Q: The target is the COX assembly mitochondrial protein from Trichomonascaceae.

Target sequence: MSSTPATAHTNLSSETSSTTATSASSGRKVPAWMLAPYEEKEVRARCQEQADRMCADKFLAFGRCSEKNQLLFSWKCAEQKKAMIDCVAYWGSTEKFEEVQDRYITEKQEKLRKEGRL

Starting minibinder: DLEEELEELEERLEEIEEELEEQGITPEEFREVFFEVLGKIVEENEDELGLYYRVFQYFKEKYPGNPELQERLMEFFELQIKYERLEEELEEQ

Here is the predicted structure of the unmutated complex.
């Protein structure tokens, strides 16, 4: 069963339904906090990019250690692994995710304001 | 004795490493898979156990006709988890 935008679509039966079938986001004011699935993916991608940037040195340190230790690196590089895991956990925390999400929403609101849609 | 138990685990881990390499798992491939999965942890908010499970699944799918390799790889991860737990216990003493 697919989710359906069925409630919007009694409007589909007229030529003016193209005005009402203009995407709801383009023809109606949508709360800026209501993210479409593709926007949610963008926020997650930004979180990933931030974590990658902030933890890059720890990833490198673990990577260098791993090159010296064959298959045993997860055990033998425990200090570097812990530092990296702790860094990833910090930047992947709910708090950090919400900071990125809030910034994204602020940018969306400003964009909509400039376009006259907010 | 936690120190003696840790030494026994170290010996077994080294033995399993040799067995895995003999069965075809190269250090380069293992490292590439491990780091690829690790990079996804932030996106999916998974812990270390989830990391090992995903790496195991990759190699299980790559070598489906080799149950000995799959068993040794599972033991490899289980013993690393046990080693880490015992090491934490030793530090708390």
């Amino acid at each position: 069963m697919s989710s359906t935008p069925a409630t919007a679509h009694t409007n589909l039966s007229s030529e003016t339904s193209s005005t009402t079938a203009t995407s709801a986001s383009s023809g109606r004011k949508v709360p800026a906090w209501m993210l479409a699935p593709y926007e949610e993916k963008e926020v997650r991608a930004r979180c990933q990019e931030q974590a990658d940037r902030m933890c890059a040195d720890k990833f490198l340190a673990f990577g260098r250690c791993s090159e010296k230790n064959q298959l045993l690196f997860s055990w033998k590089c425990a200090e570097q692994k812990k530092a990296m895991i702790d860094c990833v956990a910090y930047w992947g925390s709910t708090e950090k995710f919400e900071e990125v999400q809030d910034r994204y929403i602020t940018e969306k609101q400003e964009k909509l304001r400039k376009e006259g849609r907010l | 004795d936690l120190e003696e138990e840790l030494e026994e685990l170290e010996e077994r881990l080294e033995e399993i490493e040799e067995e895995l390499e003999e069965q075809g798992i190269t250090p380069e491939e293992f490292r590439e898979v491990f780091f690829e999965v690790l990079g996804k942890i932030v996106e999916e908010n998974e812990d270390e156990l989830g990391l090992y499970y995903r790496v195991f699944q990759y190699f299980k799918e790559k070598y489906p006709g080799n149950p000995e390799l799959q068993e040794r790889l599972m033991e490899f991860f289980e013993l690393q988890i046990k080693y880490e737990r015992l090491e934490e216990e030793l530090e708390e003493q």

A: All structures and changes in binding here are predictions, not measurements.

Q: What does Phe30→Tyr do? This phenylalanine, on the binder's second helix, rests against target Leu71 and Phe73.

A: Predicted binding is about the same, so the starting design stays. Tyrosine keeps both contacts, which suggests that the ring does the work and the added hydroxyl contributes little.

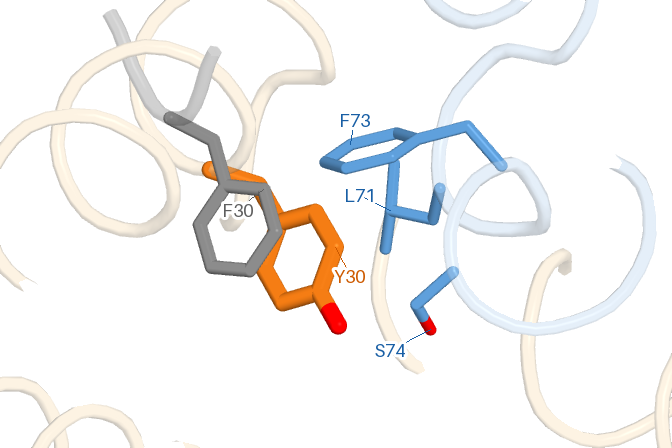
Phe30→Tyr, with the old side chain in gray, the new one in orange, and target Leu71, Phe73 and Ser74 in blue. In every panel, a dashed line is a polar contact in that particular model; the text goes by what most predictions agree on, which may be fewer bonds.

Q: And Phe34→Tyr, a turn along the helix, where the ring meets target Phe62, Phe73 and Ser74?

A: That is expected to help, and the mutant becomes the best design so far. Tyr34 stays against target Phe62 and Phe73. Binder Pro27 gains target Leu71, while binder Gln80 loses its hydrogen bond to target Ser74 and its packing against Trp75. These shifts do not clearly explain the gain.

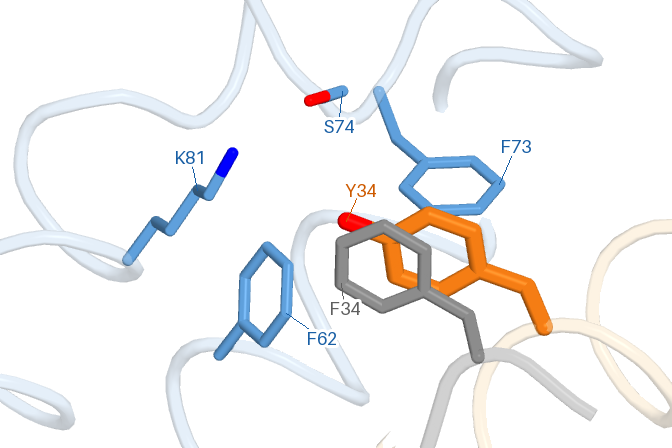
Phe34→Tyr beside target Phe62, Phe73, Ser74 and Lys81.

Q: Binder Phe35 lies across target Phe62, Gly63, Ser66 and Phe73. What happens with Phe35→Asp?

A: It is predicted to weaken binding greatly and is dropped. No reliable bound arrangement emerges. Aspartate probably cannot cover this largely nonpolar patch, and burying its charge would be costly.

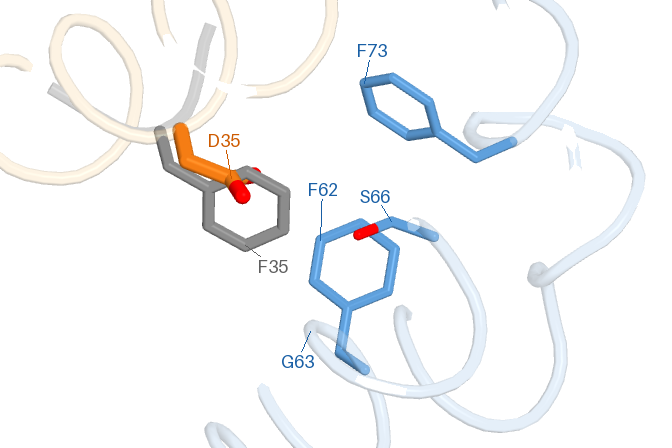
Phe35→Asp, overlaid on the earlier design's pose, with target Phe62, Gly63, Ser66 and Phe73.

Q: What about Glu10→Gln, where the binder's first helix touches target Trp75?

A: The predicted effect is neutral, so Glu10 stays. Glutamine also touches the tryptophan, suggesting that this contact needs no charge. Binder Pro27 slips away from target Leu71 at no evident cost.

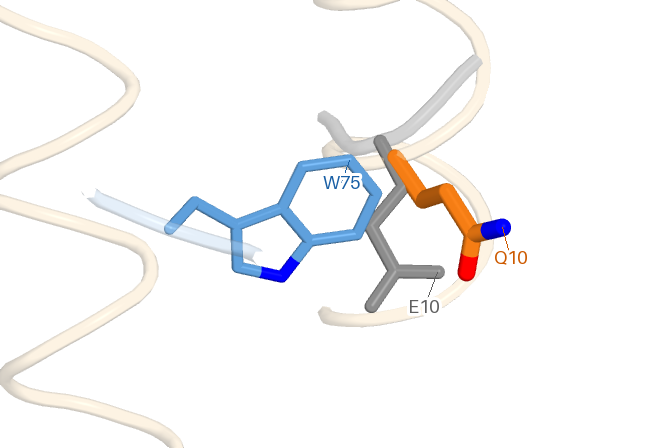
Glu10→Gln next to target Trp75.

Q: How does Glu10→Val/Leu20→Val/Phe76→Ile fare? Binder Glu10 touches target Trp75, Leu20 touches target Leu71, and Phe76, on the fourth helix, meets target Leu71 and Leu72.

A: This mutant is expected to be a much weaker binder and is set aside. Its placement on the target is uncertain. All the new side chains branch close to the backbone, which may shorten their reach and destabilize the helices, but their effects cannot be separated.

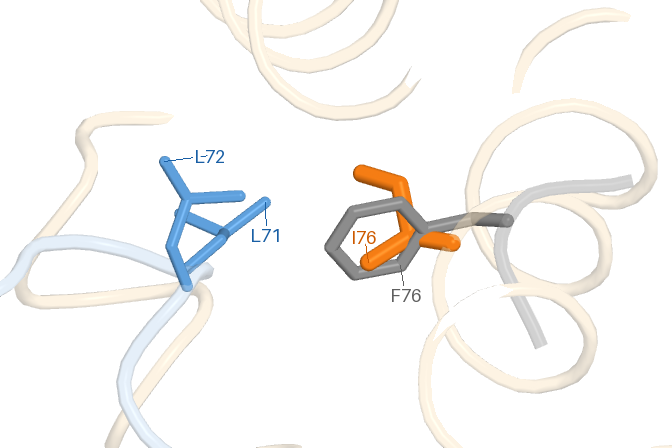
Phe76→Ile, superimposed on the earlier pose, with target Leu71 and Leu72.

Q: And Glu10→Lys/Pro27→Ala/Phe35→Met? Besides the binder residues facing target Trp75 and the Phe62 patch, this changes a proline that touches target Gln70 and Leu71.

A: The predicted effect is negative, and none of these is kept. The new contacts cannot be assigned with confidence. Losing the ring of binder Phe35 is one plausible cause, though this mutant does not isolate it.

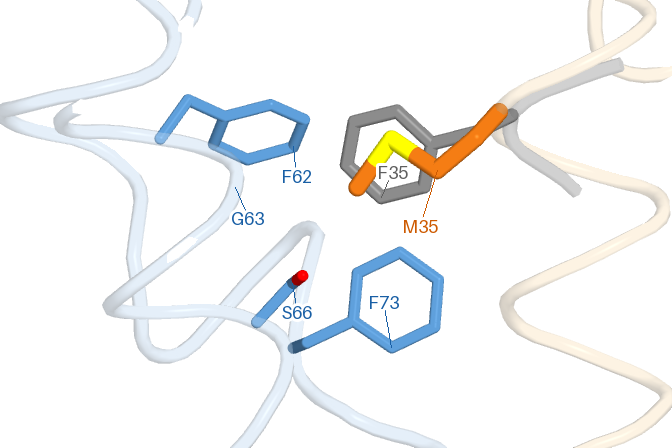
Phe35→Met with target Phe62, Gly63, Ser66 and Phe73.

Q: Binder Arg31 contacts target Ser66, Glu67 and Phe73, and Leu38 contacts target Phe62 and Met84. On the binder's third helix, Glu48 forms a salt bridge with target Lys81. What of Arg31→Ile/Leu38→Gly/Glu48→Ala?

A: It is predicted to diminish binding sharply and is discarded. The model finds no convincing complex. Glycine removes a hydrophobic side chain and tends to loosen helices, alanine cannot form the salt bridge, and isoleucine has less reach than arginine. Any of these could contribute.

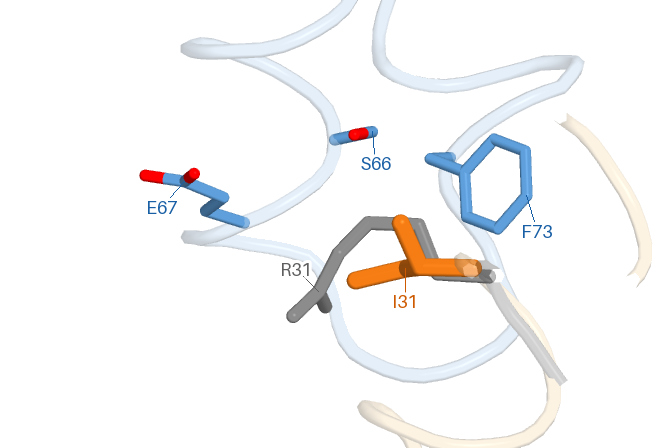
Arg31→Ile, placed on the earlier pose, with target Ser66, Glu67 and Phe73.

Q: What does Glu21→Leu do? This glutamate in the binder's first helix lies against target Leu71.

A: It is predicted to strengthen binding, and it joins Tyr34 in the best design so far. Leu21 still meets target Leu71, and a nonpolar partner probably suits that leucine better than a charged one. Nearby, binder Ile25 gains target Leu71, binder Leu13 gains target Leu72, and binder Glu17 adds a hydrogen bond to the backbone of target Leu72.

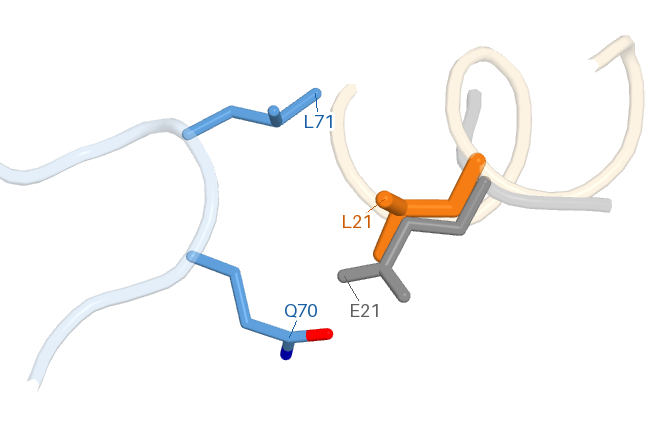
Glu21→Leu beside target Gln70 and Leu71.

Q: Then Ile25→Tyr/Leu38→Trp/Glu43→Ser? Binder Ile25 reaches target Leu71 from a loop, Leu38 now sits against target Phe59, Phe62 and Met84, and Glu43 touches target Gln48.

A: The combination is expected to hurt badly, so it goes no further. There is no dependable structure to inspect. Tryptophan or tyrosine may be too bulky for the space available, and serine may fall short of target Gln48.

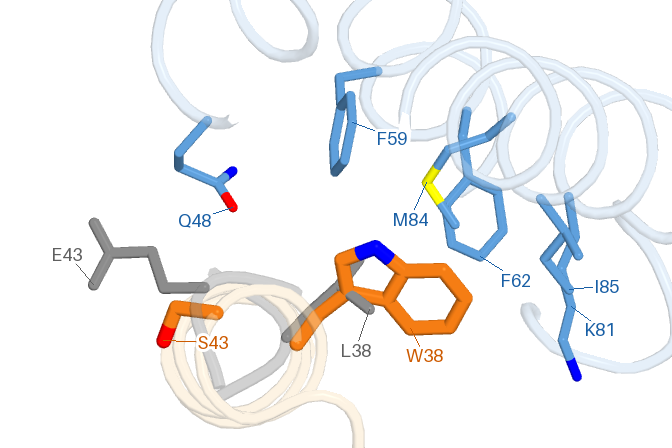
Leu38→Trp/Glu43→Ser, overlaid on the earlier pose, with target Gln48, Phe59, Phe62, Lys81, Met84 and Ile85.

Q: Gln80, on the binder's fourth helix, only grazes target Leu72, Ser74 and Trp75. What about Gln80→Glu?

A: No real change in binding is predicted, and it is not adopted. Glutamate brushes the same residues and target Leu71, apparently without a partner for its charge in this pose. Binder Glu17 loses its hydrogen bond to target Leu72.

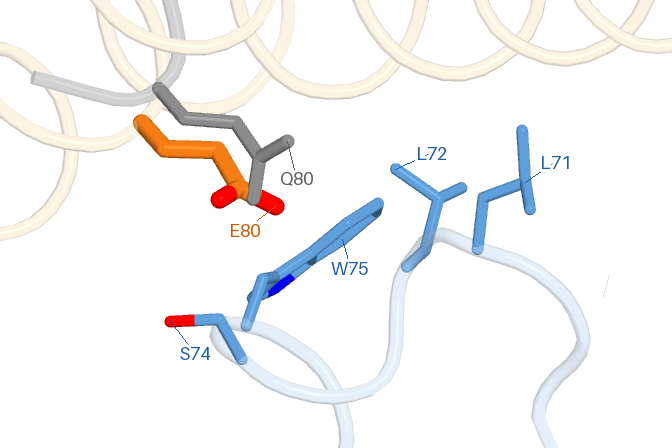
Gln80→Glu near target Leu71, Leu72, Ser74 and Trp75.

Q: What does Phe35→Met do alone, replacing the ring that covers target Phe62, Gly63, Ser66 and Phe73?

A: The mutant is expected to be a weaker binder, so Phe35 stays. Methionine holds only target Phe62. Binder Leu38 also loses target Phe59, and binder Glu17 its hydrogen bond to target Leu72. Hydrophobicity alone seems insufficient here, since a broad ring covers surface that a slender chain misses.

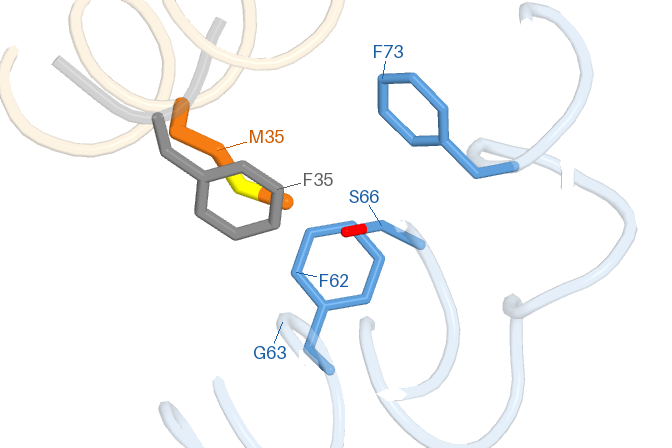
Phe35→Met alongside target Phe62, Gly63, Ser66 and Phe73.

Q: What about Leu13→Phe/Glu17→Leu/Glu84→Asp? Binder Leu13 touches target Leu72, and binder Glu17 lies against target Leu71 and Leu72, hydrogen bonding to the backbone of both. On the binder's fourth helix, Glu84 forms a salt bridge with target Lys81.

A: The predicted effect is strongly negative, and the best design so far is unchanged. How this mutant would sit on the target is unclear. Leucine's side chain cannot make those hydrogen bonds, phenylalanine may crowd the target's loop, and the shorter aspartate may miss the lysine, but no single mutation can be blamed.

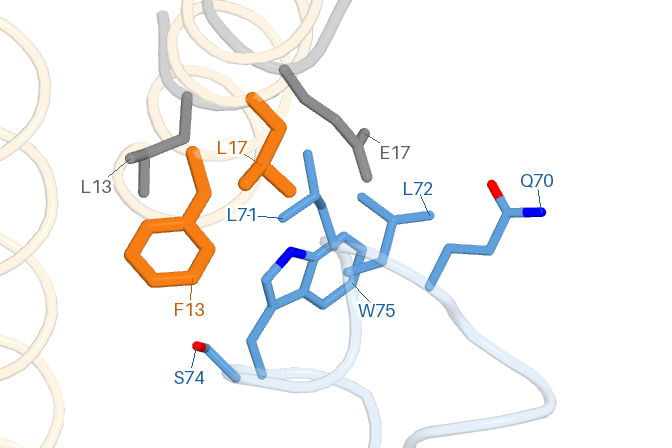
Leu13→Phe/Glu17→Leu with target Gln70, Leu71, Leu72, Ser74 and Trp75.

Q: And Phe35→Met/Glu48→Pro/Gln80→Asn? This replaces the binder's ring on the target's Phe62 patch, its glutamate paired with target Lys81, and its glutamine near target Ser74.

A: This is expected to hurt and is not kept. Met35 again holds only target Phe62, Pro48 has no lasting contact, and Asn80 skims target Ser74 and Trp75. Hydrogen bonds appear from binder Tyr34 to target Lys81 and from binder Glu84 to target Ser74, but contacts with target Leu72 and Phe59 are lost. The methionine could account for the decline, given its effect alone.

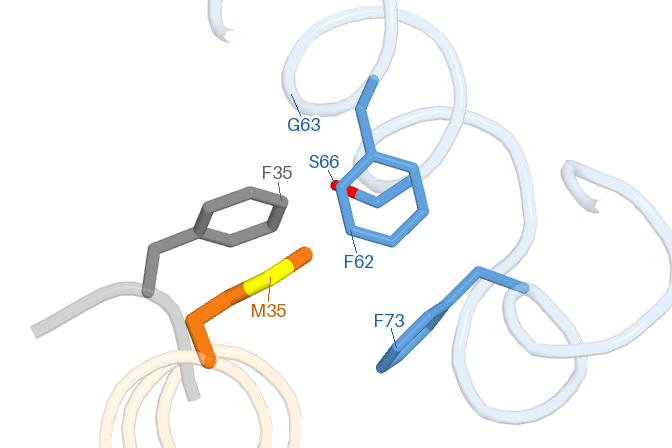
Phe35→Met near target Phe62, Gly63, Ser66 and Phe73.

Q: Met74, on the binder's fourth helix, makes no consistent contact with the target. What does Met74→Lys do?

A: Binding is predicted to stay much as it is, so the methionine remains. Lysine does not engage the target either, which probably explains the indifference. Elsewhere, binder Glu14 forms a salt bridge with target Lys76 and binder Leu21 reaches target Gln70, with no evident benefit.

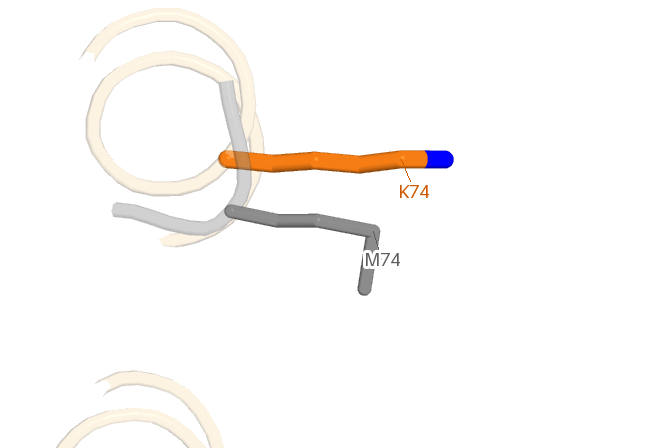
Met74→Lys, with no target residue near enough to be drawn.

Q: How about Tyr34→Glu/Phe35→Ile/Glu84→Phe? Both binder rings meet target Phe62 and Phe73, with Phe35 also covering target Gly63 and Ser66, while binder Glu84 pairs with target Lys81.

A: It is predicted to weaken binding severely and is left behind. No trustworthy pose is available. The mutant removes neighboring aromatic rings, puts a charge beside the target's phenylalanines and gives up a salt bridge, so several losses may add together.

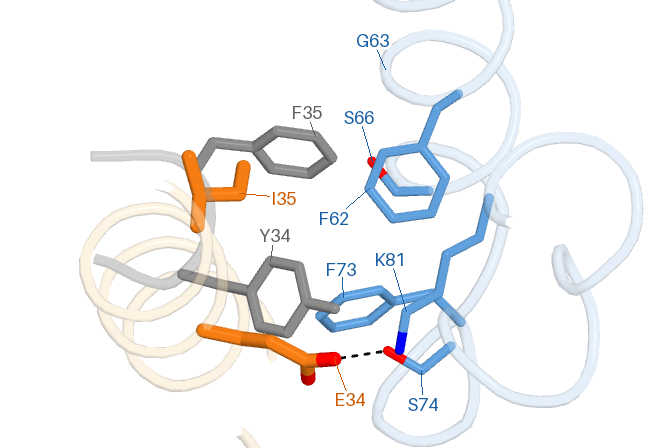
Tyr34→Glu/Phe35→Ile with target Phe62, Gly63, Ser66, Phe73, Ser74 and Lys81.

Q: Binder Leu20 rests on target Leu71, and binder Glu48 and Glu84 both form salt bridges with target Lys81. What happens with Leu20→Phe/Glu48→Ile/Glu84→Arg?

A: This is expected to be a far weaker binder, and it is dropped. Its contacts cannot be predicted reliably. Target Lys81 would lose both acidic partners and might be repelled by the arginine, although the larger ring at binder position 20 could also interfere.

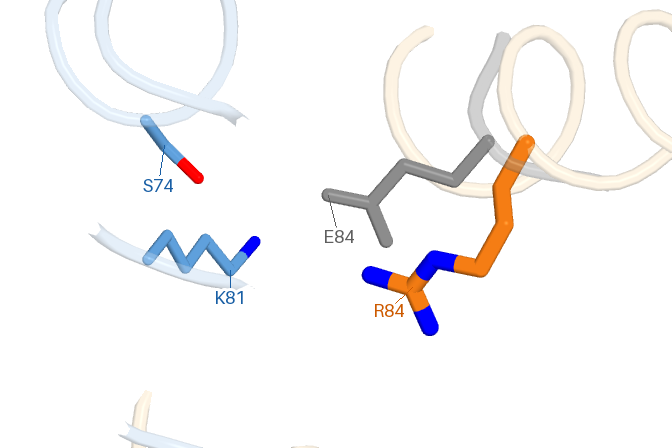
Glu84→Arg, overlaid on the earlier pose, with target Ser74 and Lys81.

Q: And Glu17→Met, at the binder glutamate that touches target Leu71 and Leu72 and hydrogen bonds to their backbone?

A: It is expected to make little difference and is not taken up. Methionine gives up the hydrogen bonds but lies against target Gln70, Leu71 and Leu72. Binder Leu13 loses target Leu72, and binder Ile25 loses target Leu71. The methionine's nonpolar contact may offset these losses, or the hydrogen bonds may be worth little.

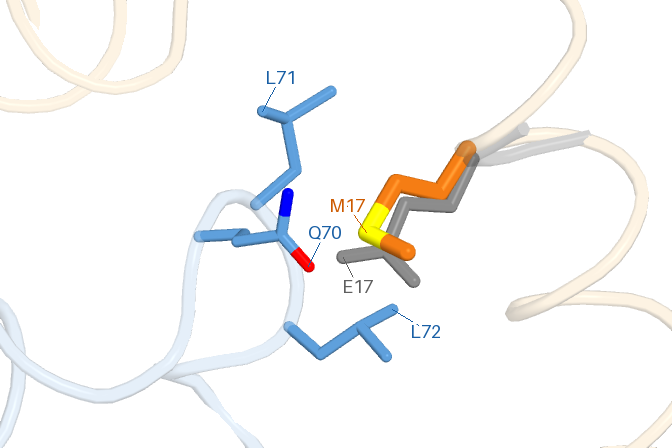
Glu17→Met beside target Gln70, Leu71 and Leu72.

Q: What does Glu17→Ala/Arg31→Phe/Gln80→Glu do? Along with that same glutamate, it changes binder Arg31, now against target Ser66 and Glu67, and binder Gln80, which lightly brushes target Leu72, Ser74 and Trp75.

A: It is predicted to boost binding, and all three mutations enter the best design so far. The binder shifts on the target. Phe31 meets target Phe62, Ser66, Gln70 and Phe73, and Ala17 keeps target Leu71. Glu80 lies against target Phe73 and Ser74, with a hydrogen bond to that serine and a salt bridge to target Lys81. The backbone of binder Gly39 and Ile41 gains hydrogen bonds to target Gln48, and binder Glu14 reaches target Leu72. Meanwhile, binder Leu13 leaves target Leu72, and binder Leu20 and Ile25 leave target Leu71.

The new ring plausibly extends the aromatic cluster. Since Gln80→Glu alone is predicted to be neutral, its new interactions seem to depend on the shifted pose, and the credit belongs to the combination.

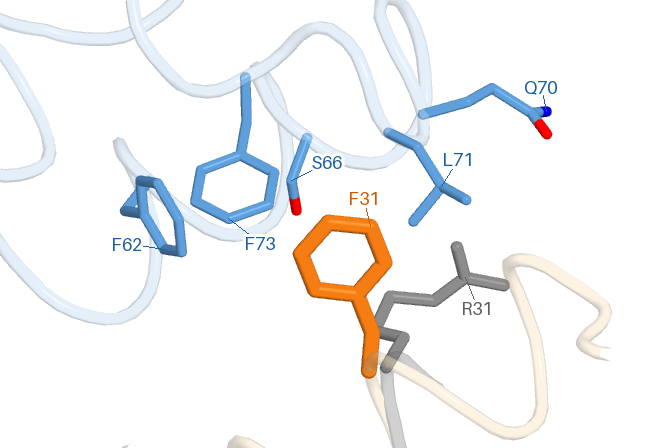
Arg31→Phe, with the old binder superimposed on the new pose, beside target Phe62, Ser66, Gln70, Leu71 and Phe73.

Q: Glu14, on the binder's first helix, now touches target Leu72. What about Glu14→Trp?

A: The predicted effect is large and negative, so Glu14 stays. Tryptophan still touches target Leu72, while binder Glu80 loses its contact with target Phe73. So small a change in contacts does not explain the size of the decline.

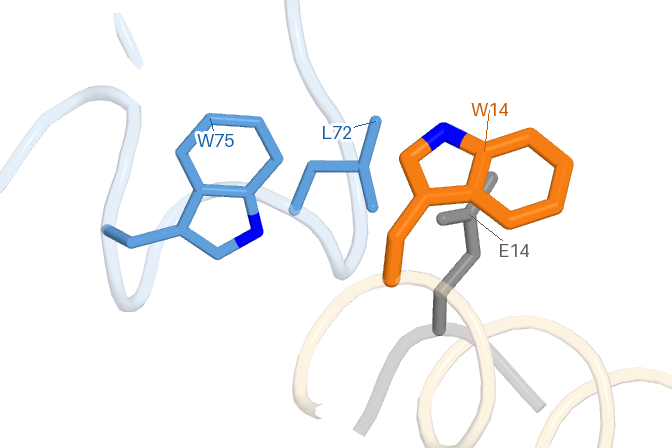
Glu14→Trp near target Leu72 and Trp75.

Q: Which design is best overall?

A: The one carrying Glu17→Ala/Glu21→Leu/Arg31→Phe/Phe34→Tyr/Gln80→Glu. It is expected to be a much stronger binder than the starting design, and its interface is predicted with confidence.

Final sequence: DLEEELEELEERLEEIAEELLEQGITPEEFFEVYFEVLGKIVEENEDELGLYYRVFQYFKEKYPGNPELQERLMEFFELEIKYERLEEELEEQ

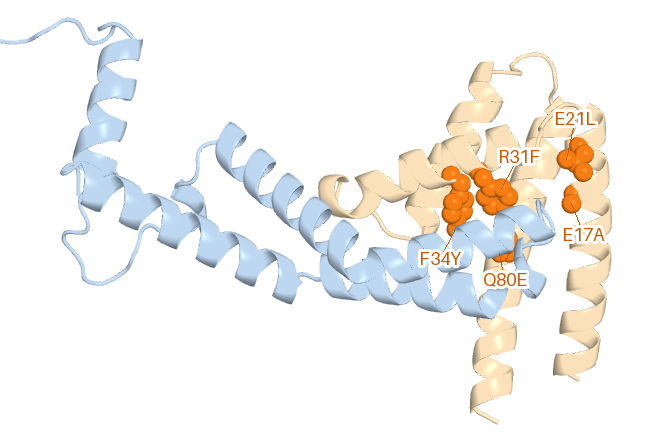
The whole final complex, with the target in pale blue, the binder in pale orange, and the side chains that differ from the start as orange spheres.

Q: What does this target want from a binder?

A: The predictions favor an aromatic face on the binder's second helix, with Phe30, Phe31, Tyr34 and Phe35 gathered around target Phe62 and Phe73. Position 30 accepts tyrosine too, whereas position 35 does worse with methionine and far worse with aspartate. Aliphatic side chains flank this face: binder Leu21 on target Leu71, and binder Leu38 on target Phe59 and Met84. Binder Phe76 adds a ring against target Leu71 and Phe73.

Around that core, the favored design places binder Glu48, Glu80 and Glu84 by target Lys81, and offers backbone hydrogen bonds from the end of its second helix to target Gln48. Binder positions 10 and 17 appear not to need a charge. The predictions argue against tryptophan at binder position 14. Less certainly, because these mutations come only in combinations, they also disfavor glycine or tryptophan at position 38, smaller branched residues at 20 and 76, and removing the acidic partners of target Lys81.